Substitutions in a minibinder against a Bacillus lipoprotein

A tyrosine stood at the middle of the binding site, on a helix of the target, the small peptidoglycan-associated lipoprotein of Bacillus. With a nearby isoleucine and a valine on an adjacent strand, it formed a hydrophobic patch bordered by polar and charged residues. The binder was a four-helix minibinder of 74 residues. All structures and binding effects here were predicted rather than measured, and they may be mistaken.

Target sequence: MYKVVFLLSSSLLLLTSCQFGNSENDSKLTSLLEADALYISNEEDLMLENEYYNALIEVKRLYPEDLEEVIVLSNEDIVSIEKELLVKTYPTLLLIDRNEIIAKIEGQNEKTTIINKISDYIETK

Starting binder sequence: SLSPPEAALKDLVRDLYENADRAAVMAKIERSGLTPETVERIRRIVETEPNPDYRFTALLLFRQASKILKRQQQ

A model of the two together, with the target as the first chain:
Amino acid sequence: MYKVVFLLSSSLLLLTSCQFGNSENDSKLTSLLEADALYISNEEDLMLENEYYNALIEVKRLYPEDLEEVIVLSNEDIVSIEKELLVKTYPTLLLIDRNEIIAKIEGQNEKTTIINKISDYIETK
Amino acid sequence: SLSPPEAALKDLVRDLYENADRAAVMAKIERSGLTPETVERIRRIVETEPNPDYRFTALLLFRQASKILKRQQQ
């Protein structure tokens, strides 16, 4: 009698925990995918960030309408949704069109390489 | 300490946006003495700049200055 009630209570608790985690991550992912690009780095990448920051300033100047909203994040901001964002390497720049990740630039790159990749991408979408 | 005033930092942000010479801007800030007050002034520029492109440029400057300041305090 008492043992059956205990088992039912335990099962109910597990179900409620799963629901809350998914809802928060879905809202965060949906909000981020409304931007035009996401730039994600960590504190260990300061030297690599100069190439990306200089590239981002220049491409926003070149394509102000295509890159109207660029969100800048740390790895800590996206740890719960890394798999959904397809992020494995830092820094990472994700280009978004119509709520979908449509290009990724990651790791060590020179400014001109980053600009060329972004430009080629924007001009062919 | 002779931290750059907010108006001078706003000019540097506009110059950075138009000329993309980030290394020169950071060198100017570091020569003036990168302090918590300087980082706070850049943060206020991010919060109050009406031009979204200057605001984005200021945000990138704020992140870099914050990381450098954090490393100096360790």

In the starting model, the binder's fourth helix supplied most of the interface. Its Phe56, Leu59 and Leu60 covered the patch around target Tyr53, Ile57 and Val72, while binder Asp53 and Lys67 formed salt bridges with target Lys60 and Glu49. Each design below made one substitution in the working design, meaning the best one up to that point, and was compared with it.

Design 1. Changing binder alanine 20 to asparagine read as a loss in predicted affinity. The alanine sat in the loop between the first two helices, just grazing target Asn54 and Arg61. With asparagine, the binder could not be placed reliably on the target. A larger side chain may have been hard to accommodate so close to the target helix. Alanine was retained.

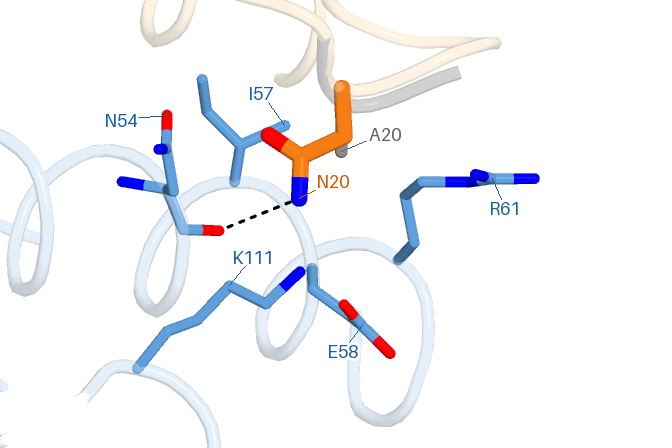
Binder alanine 20 (gray) to asparagine (orange), with target residues in blue, including Asn54, Ile57, Glu58 and Arg61. Here and below, any dashes link polar atoms that lie close in one sampled model; a bond that most other predictions lack is treated as absent in the text.

Design 2. For binder threonine 57 to alanine, the direction of predicted binding was downward. The threonine, on the fourth helix, made only glancing contact with target Ile57, and the alanine variant gave no dependable model of the complex. So slight a contact did not explain the loss. The starting sequence remained the working design.

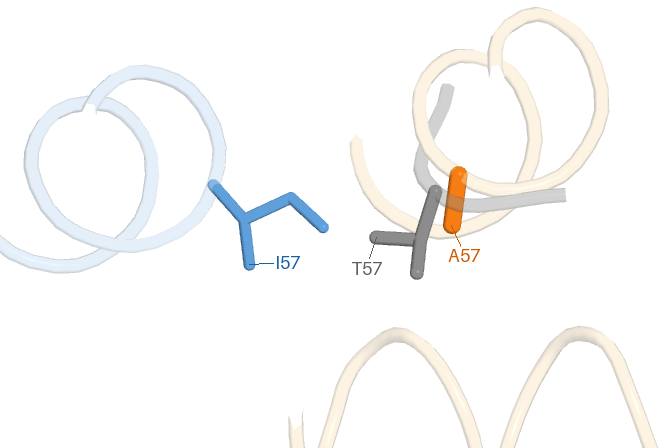
Binder threonine 57 to alanine, beside target Ile57.

Design 3. In the modelled complex, binder tyrosine 17 to tryptophan was an affinity-enhancing substitution. The tyrosine, on the first helix, had rested against target Arg61 and hydrogen-bonded to it through its backbone. Tryptophan preserved both interactions and also reached target Ile57 and Lys60. Its larger ring system probably covered more of the nonpolar surface offered by the isoleucine and the hydrocarbon stems of lysine and arginine. Trp17 was carried forward.

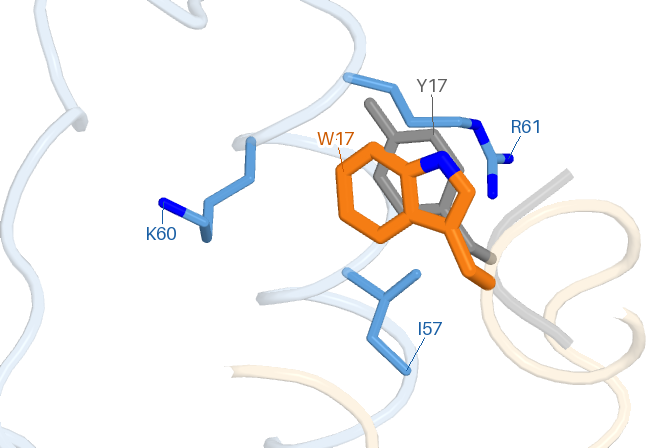
Binder tyrosine 17 to tryptophan, with target Ile57, Lys60 and Arg61.

Design 4. According to the prediction, binder arginine 63 to tyrosine made the design far worse at holding the target. In the working design, this fourth-helix arginine hydrogen-bonded to target Ser41 and lay against Val72. With tyrosine, no trustworthy binding arrangement emerged. A rigid ring may have been unable to reproduce arginine's combination of a flexible stem and a far-reaching polar tip. Arginine stayed.

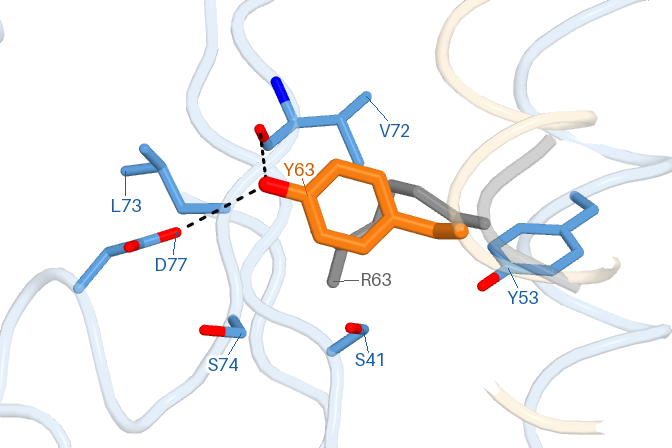
Binder arginine 63 to tyrosine, with target residues including Ser41, Tyr53, Val72 and Leu73.

Design 5. When binder glutamate 18 to proline was introduced, predicted binding declined. Proline, in the first helix, pressed against target Arg61, which the glutamate had only brushed, but the whole binder shifted. Binder Phe56 and Thr57 gained contact with target Ile57, and binder Asp53 settled against target Lys60. Meanwhile, binder Leu16 and Leu60 lost contact with Ile57, and binder Trp17 lost its backbone hydrogen bond to Arg61. Proline restricts the backbone and lacks an amide hydrogen, so it plausibly disturbed this part of the helix. It was not kept.

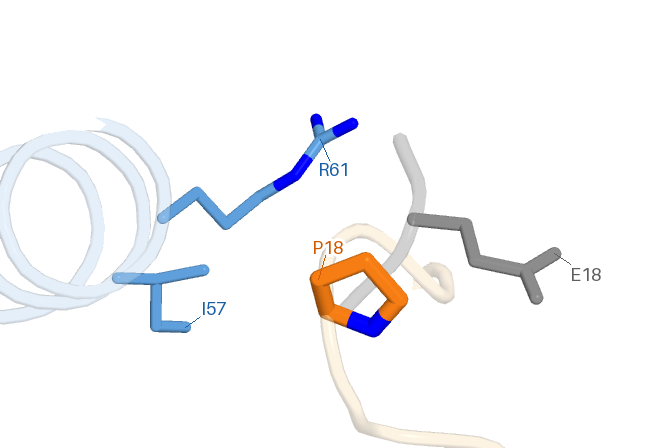
Binder glutamate 18 to proline, with target Ile57 and Arg61.

Design 6. Binder arginine 71 to leucine appeared to make no real difference to computed affinity. Both side chains, near the end of the fourth helix, leaned on target Leu46. This suggested that either leucine or the stem of arginine could supply the nonpolar contact, with the charge adding little. The working design kept arginine.

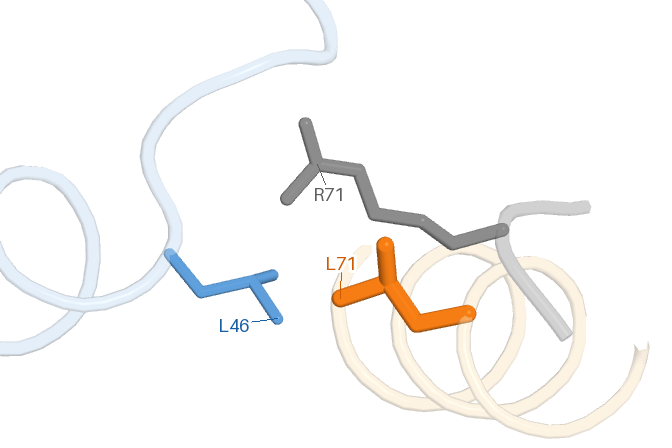
Binder arginine 71 to leucine, beside target Leu46.

Design 7. Binder leucine 60 to valine sent predicted binding downward. From the fourth helix, leucine had spanned target Tyr53, Ile57 and Val72, whereas valine reached only Tyr53. Binder Leu16, Arg22 and Gln64 also lost their respective interactions with target Ile57, Tyr53 and Asn50. New contacts, including a salt bridge from binder Arg55 to target Glu69, evidently did not compensate. Valine was probably too short to bridge the hydrophobic patch, and its branching near the backbone also suits helices less well. Leucine was retained.

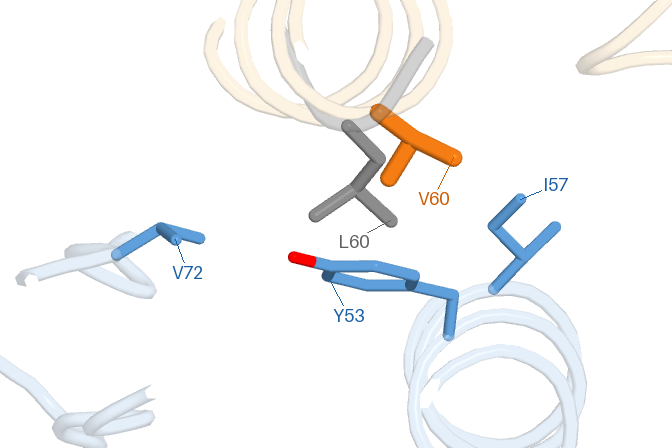
Binder leucine 60 to valine, with target Tyr53, Ile57 and Val72.

Design 8. Binder alanine 20 to leucine was, in the model, a strongly affinity-reducing substitution. The loop alanine had only skimmed target Ile57 and Arg61. Leucine made fuller contact with Ile57 and Glu58, and binder Arg22 gained a hydrogen bond to target Asn50. These added contacts did not explain the result. As with asparagine, the extra bulk may have been costly for the loop to accommodate. Alanine stayed.

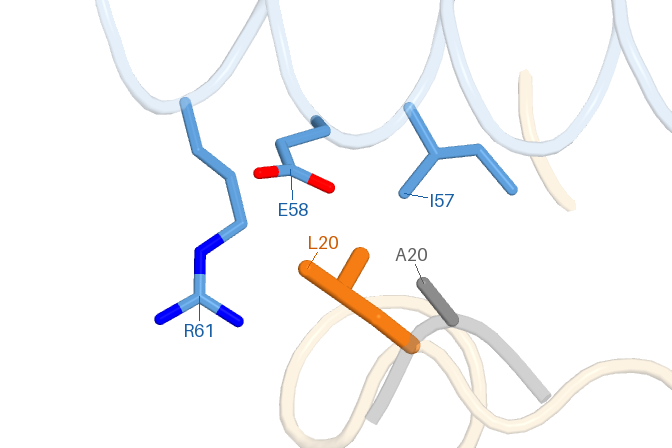
Binder alanine 20 to leucine, with target Ile57, Glu58 and Arg61.

Design 9. Binder arginine 63 to tryptophan was predicted to leave the design much worse at holding the target. The variant could not be positioned with confidence, so nothing could be seen to replace arginine's hydrogen bond to target Ser41 or its contact with Val72. Together with the tyrosine result, this suggested that the space beside the target strand suited a slender, flexible side chain better than an aromatic ring. The substitution was discarded.

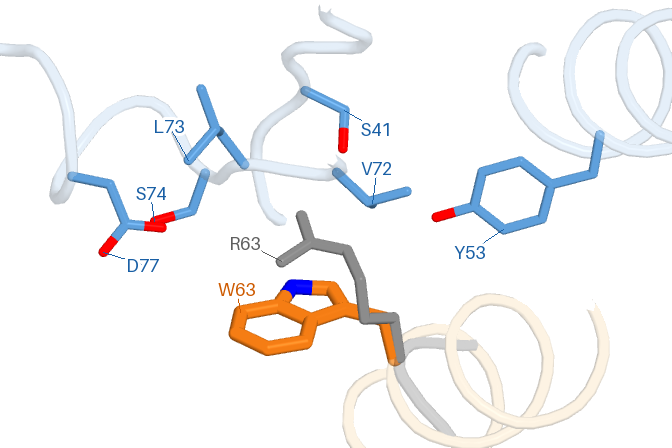
Binder arginine 63 to tryptophan, overlaid on the working design's pose, with target residues including Ser41, Tyr53 and Val72.

Design 10. When binder tryptophan 17 to histidine was introduced, modelled binding fell sharply. Tryptophan had covered target Ile57, Lys60 and Arg61, while histidine yielded no reliable complex. Histidine is smaller and more polar than either tryptophan or the original tyrosine, so the position seemed to reward broad nonpolar surface, with aromatic character alone being insufficient. Trp17 remained.

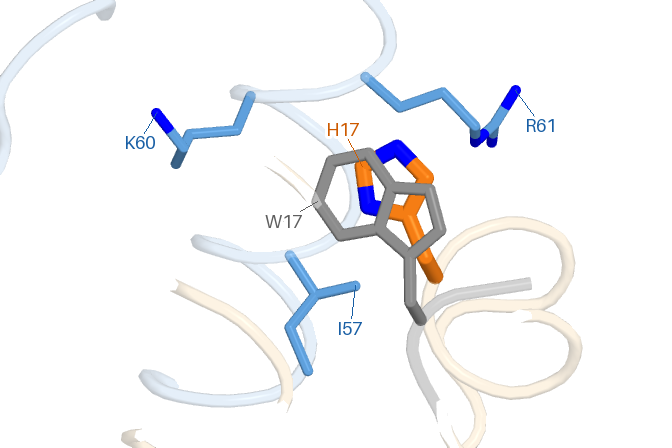
Binder tryptophan 17 to histidine, with target Ile57, Lys60 and Arg61.

Design 11. Binder arginine 22 to methionine read as a large gain in predicted affinity. Arginine, on the second helix, had rested on target Tyr53. Methionine lay against both Tyr53 and Asn50, and its backbone hydrogen-bonded to target Asn54. Binder Ala20 now nestled against target Asn54 and Ile57, and binder Gln64 gained a hydrogen bond to the backbone of target Leu46, although binder Trp17 lost its backbone bond to target Arg61. Removing a long, charged side chain may have let this region sit closer to the target helix. Met22 joined Trp17 in the working design.

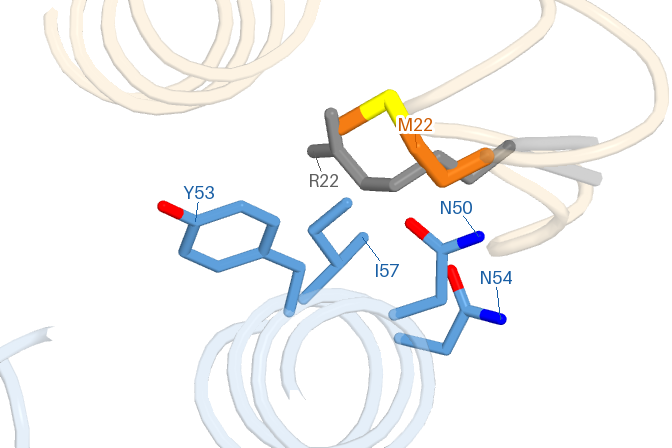
Binder arginine 22 to methionine, with target Asn50, Tyr53, Asn54 and Ile57.

Design 12. Binder proline 36 to aspartate moved predicted binding in neither direction. The position lay on the third helix, and neither residue made lasting contact with the target, which probably explained why a new charge mattered so little. Proline was kept.

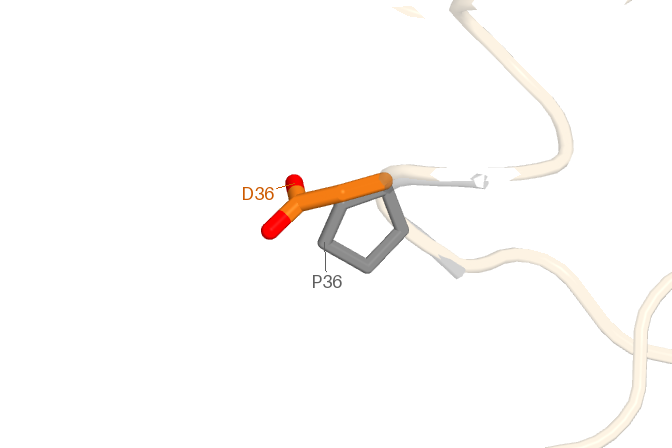
Binder proline 36 to aspartate, with no target residue near enough to be drawn.

Design 13. In the computed complex, binder alanine 20 to tryptophan was a severely affinity-reducing change. Alanine by now fitted against target Asn54 and Ile57. Tryptophan touched Ile57, Glu58 and Arg61 and made a backbone hydrogen bond to Asn54, yet broader contact again brought no benefit. Polar, aliphatic and aromatic replacements had all fared worse, which pointed to size as the likely common problem. Alanine was retained.

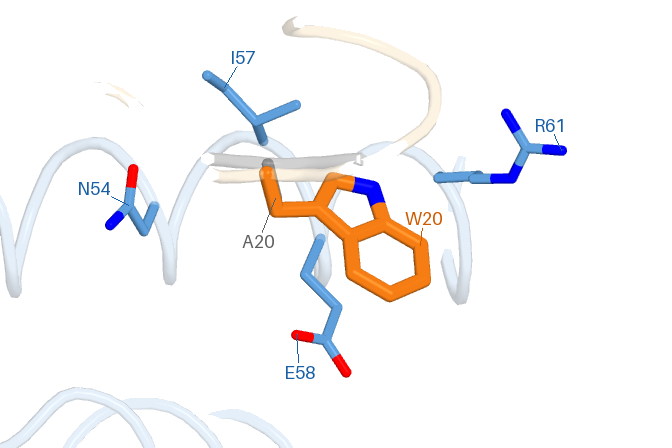
Binder alanine 20 to tryptophan, with target Asn54, Ile57, Glu58 and Arg61.

Design 14. According to the prediction, binder threonine 57 to alanine, now alongside Trp17 and Met22, left the design no better or worse at holding the target. Threonine's faint contact with target Ile57 disappeared. The same substitution had been unfavorable in the starting sequence, so the remodelled interface may have become more tolerant of it, though the local contacts did not show why. Threonine stayed.

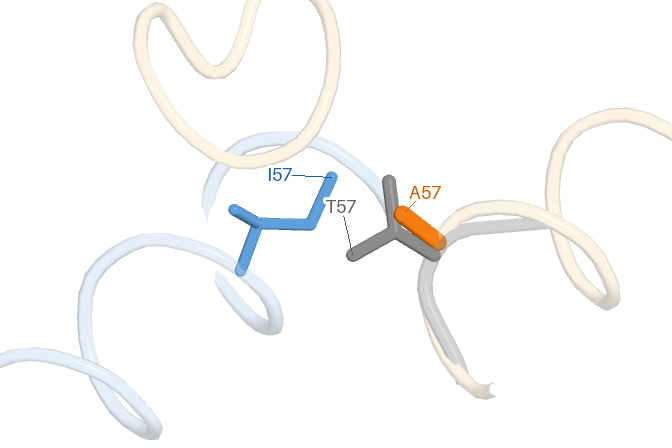
Binder threonine 57 to alanine, near target Ile57.

Design 15. When binder arginine 14 to lysine was introduced, expected binding held steady. Neither side chain engaged the target consistently from this first-helix position, and the exchange preserved the positive charge, so there was probably little to disturb. The working design was unchanged.

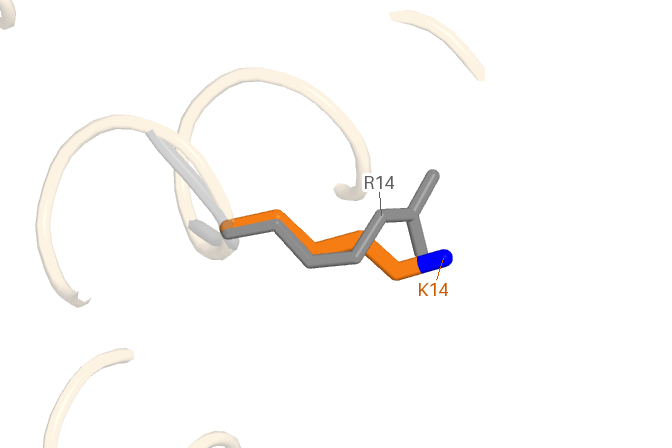
Binder arginine 14 to lysine, with no target residue close enough to appear.

Design 16. Binder methionine 22 to serine seemed to make no real difference to predicted affinity. Serine gave up methionine's packing against target Asn50 and Tyr53, but hydrogen-bonded to Asn50 and Asn54 and kept the backbone bond to Asn54. Elsewhere, binder Lys67 gained a hydrogen bond to target Ser41, while binder Gln64 and Arg71 lost theirs to the target backbone at Leu46 and Glu44. That such different residues performed alike suggested that the earlier gain owed much to removing arginine, with polar contacts perhaps standing in for nonpolar ones. Methionine was kept.

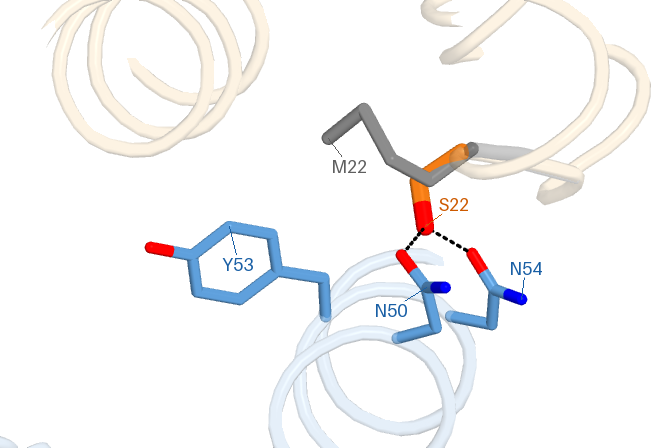
Binder methionine 22 to serine, with target Asn50, Tyr53 and Asn54.

Design 17. For binder proline 50 to glutamate, modelled binding showed no clear movement either way. Neither residue made persistent contact with the target from the loop before the fourth helix. A hydrogen bond appeared between binder Arg71 and the backbone of target Glu43, without evident benefit, and the substitution was not carried forward.

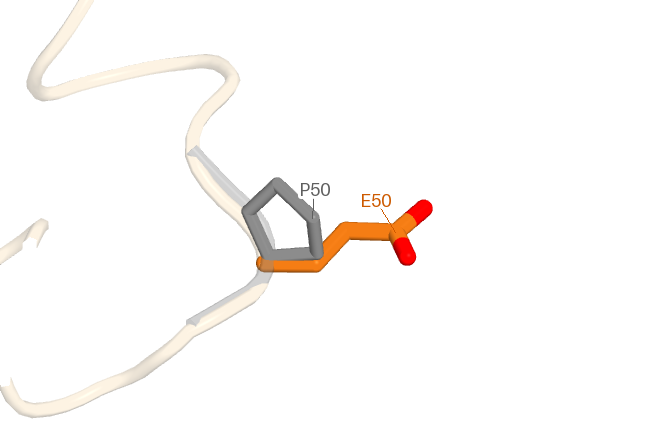
Binder proline 50 to glutamate, with no target residue in drawing range.

The best design overall was design 11, which carried tyrosine 17 to tryptophan and arginine 22 to methionine. It was predicted to bind far better than the starting sequence, and its interface was modelled with confidence.

Final binder sequence: SLSPPEAALKDLVRDLWENADMAAVMAKIERSGLTPETVERIRRIVETEPNPDYRFTALLLFRQASKILKRQQQ

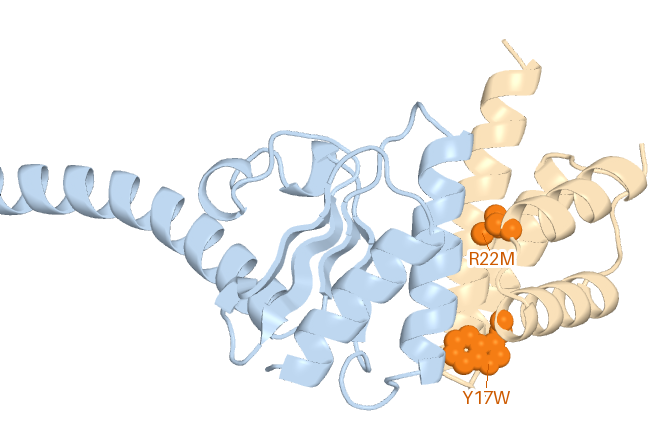
The whole final complex, with the target in pale blue, the binder in pale orange, and binder Trp17 and Met22 as orange spheres.

The predictions favored a binder that covered target Tyr53, Ile57 and Val72 with hydrophobic side chains of sufficient reach. Binder Leu60 spanned all three, supported by Leu16, Phe56 and Leu59, which were never varied. At binder position 17, the broad ring of tryptophan was preferred over target Ile57, Lys60 and Arg61. Along the same target helix, the models favored a small alanine at binder position 20 and an uncharged residue at 22, where methionine and serine served about equally.

Around this core, the predictions favored keeping binder Arg63, which reached target Ser41, Val72 and the backbone of Leu73. Binder Glu18, Asp53 and Lys67 formed salt bridges with target Arg61, Lys60 and Glu49, and binder Gln64 hydrogen-bonded to target Asn50, though the worth of these bonds was not isolated. Binder positions 14, 36, 50 and 71 each tolerated the one substitution tried. The binder choices to avoid, by these predictions, were a larger residue at 20, arginine at 22, an aromatic ring at 63, histidine at 17, proline at 18 and the shorter valine at 60.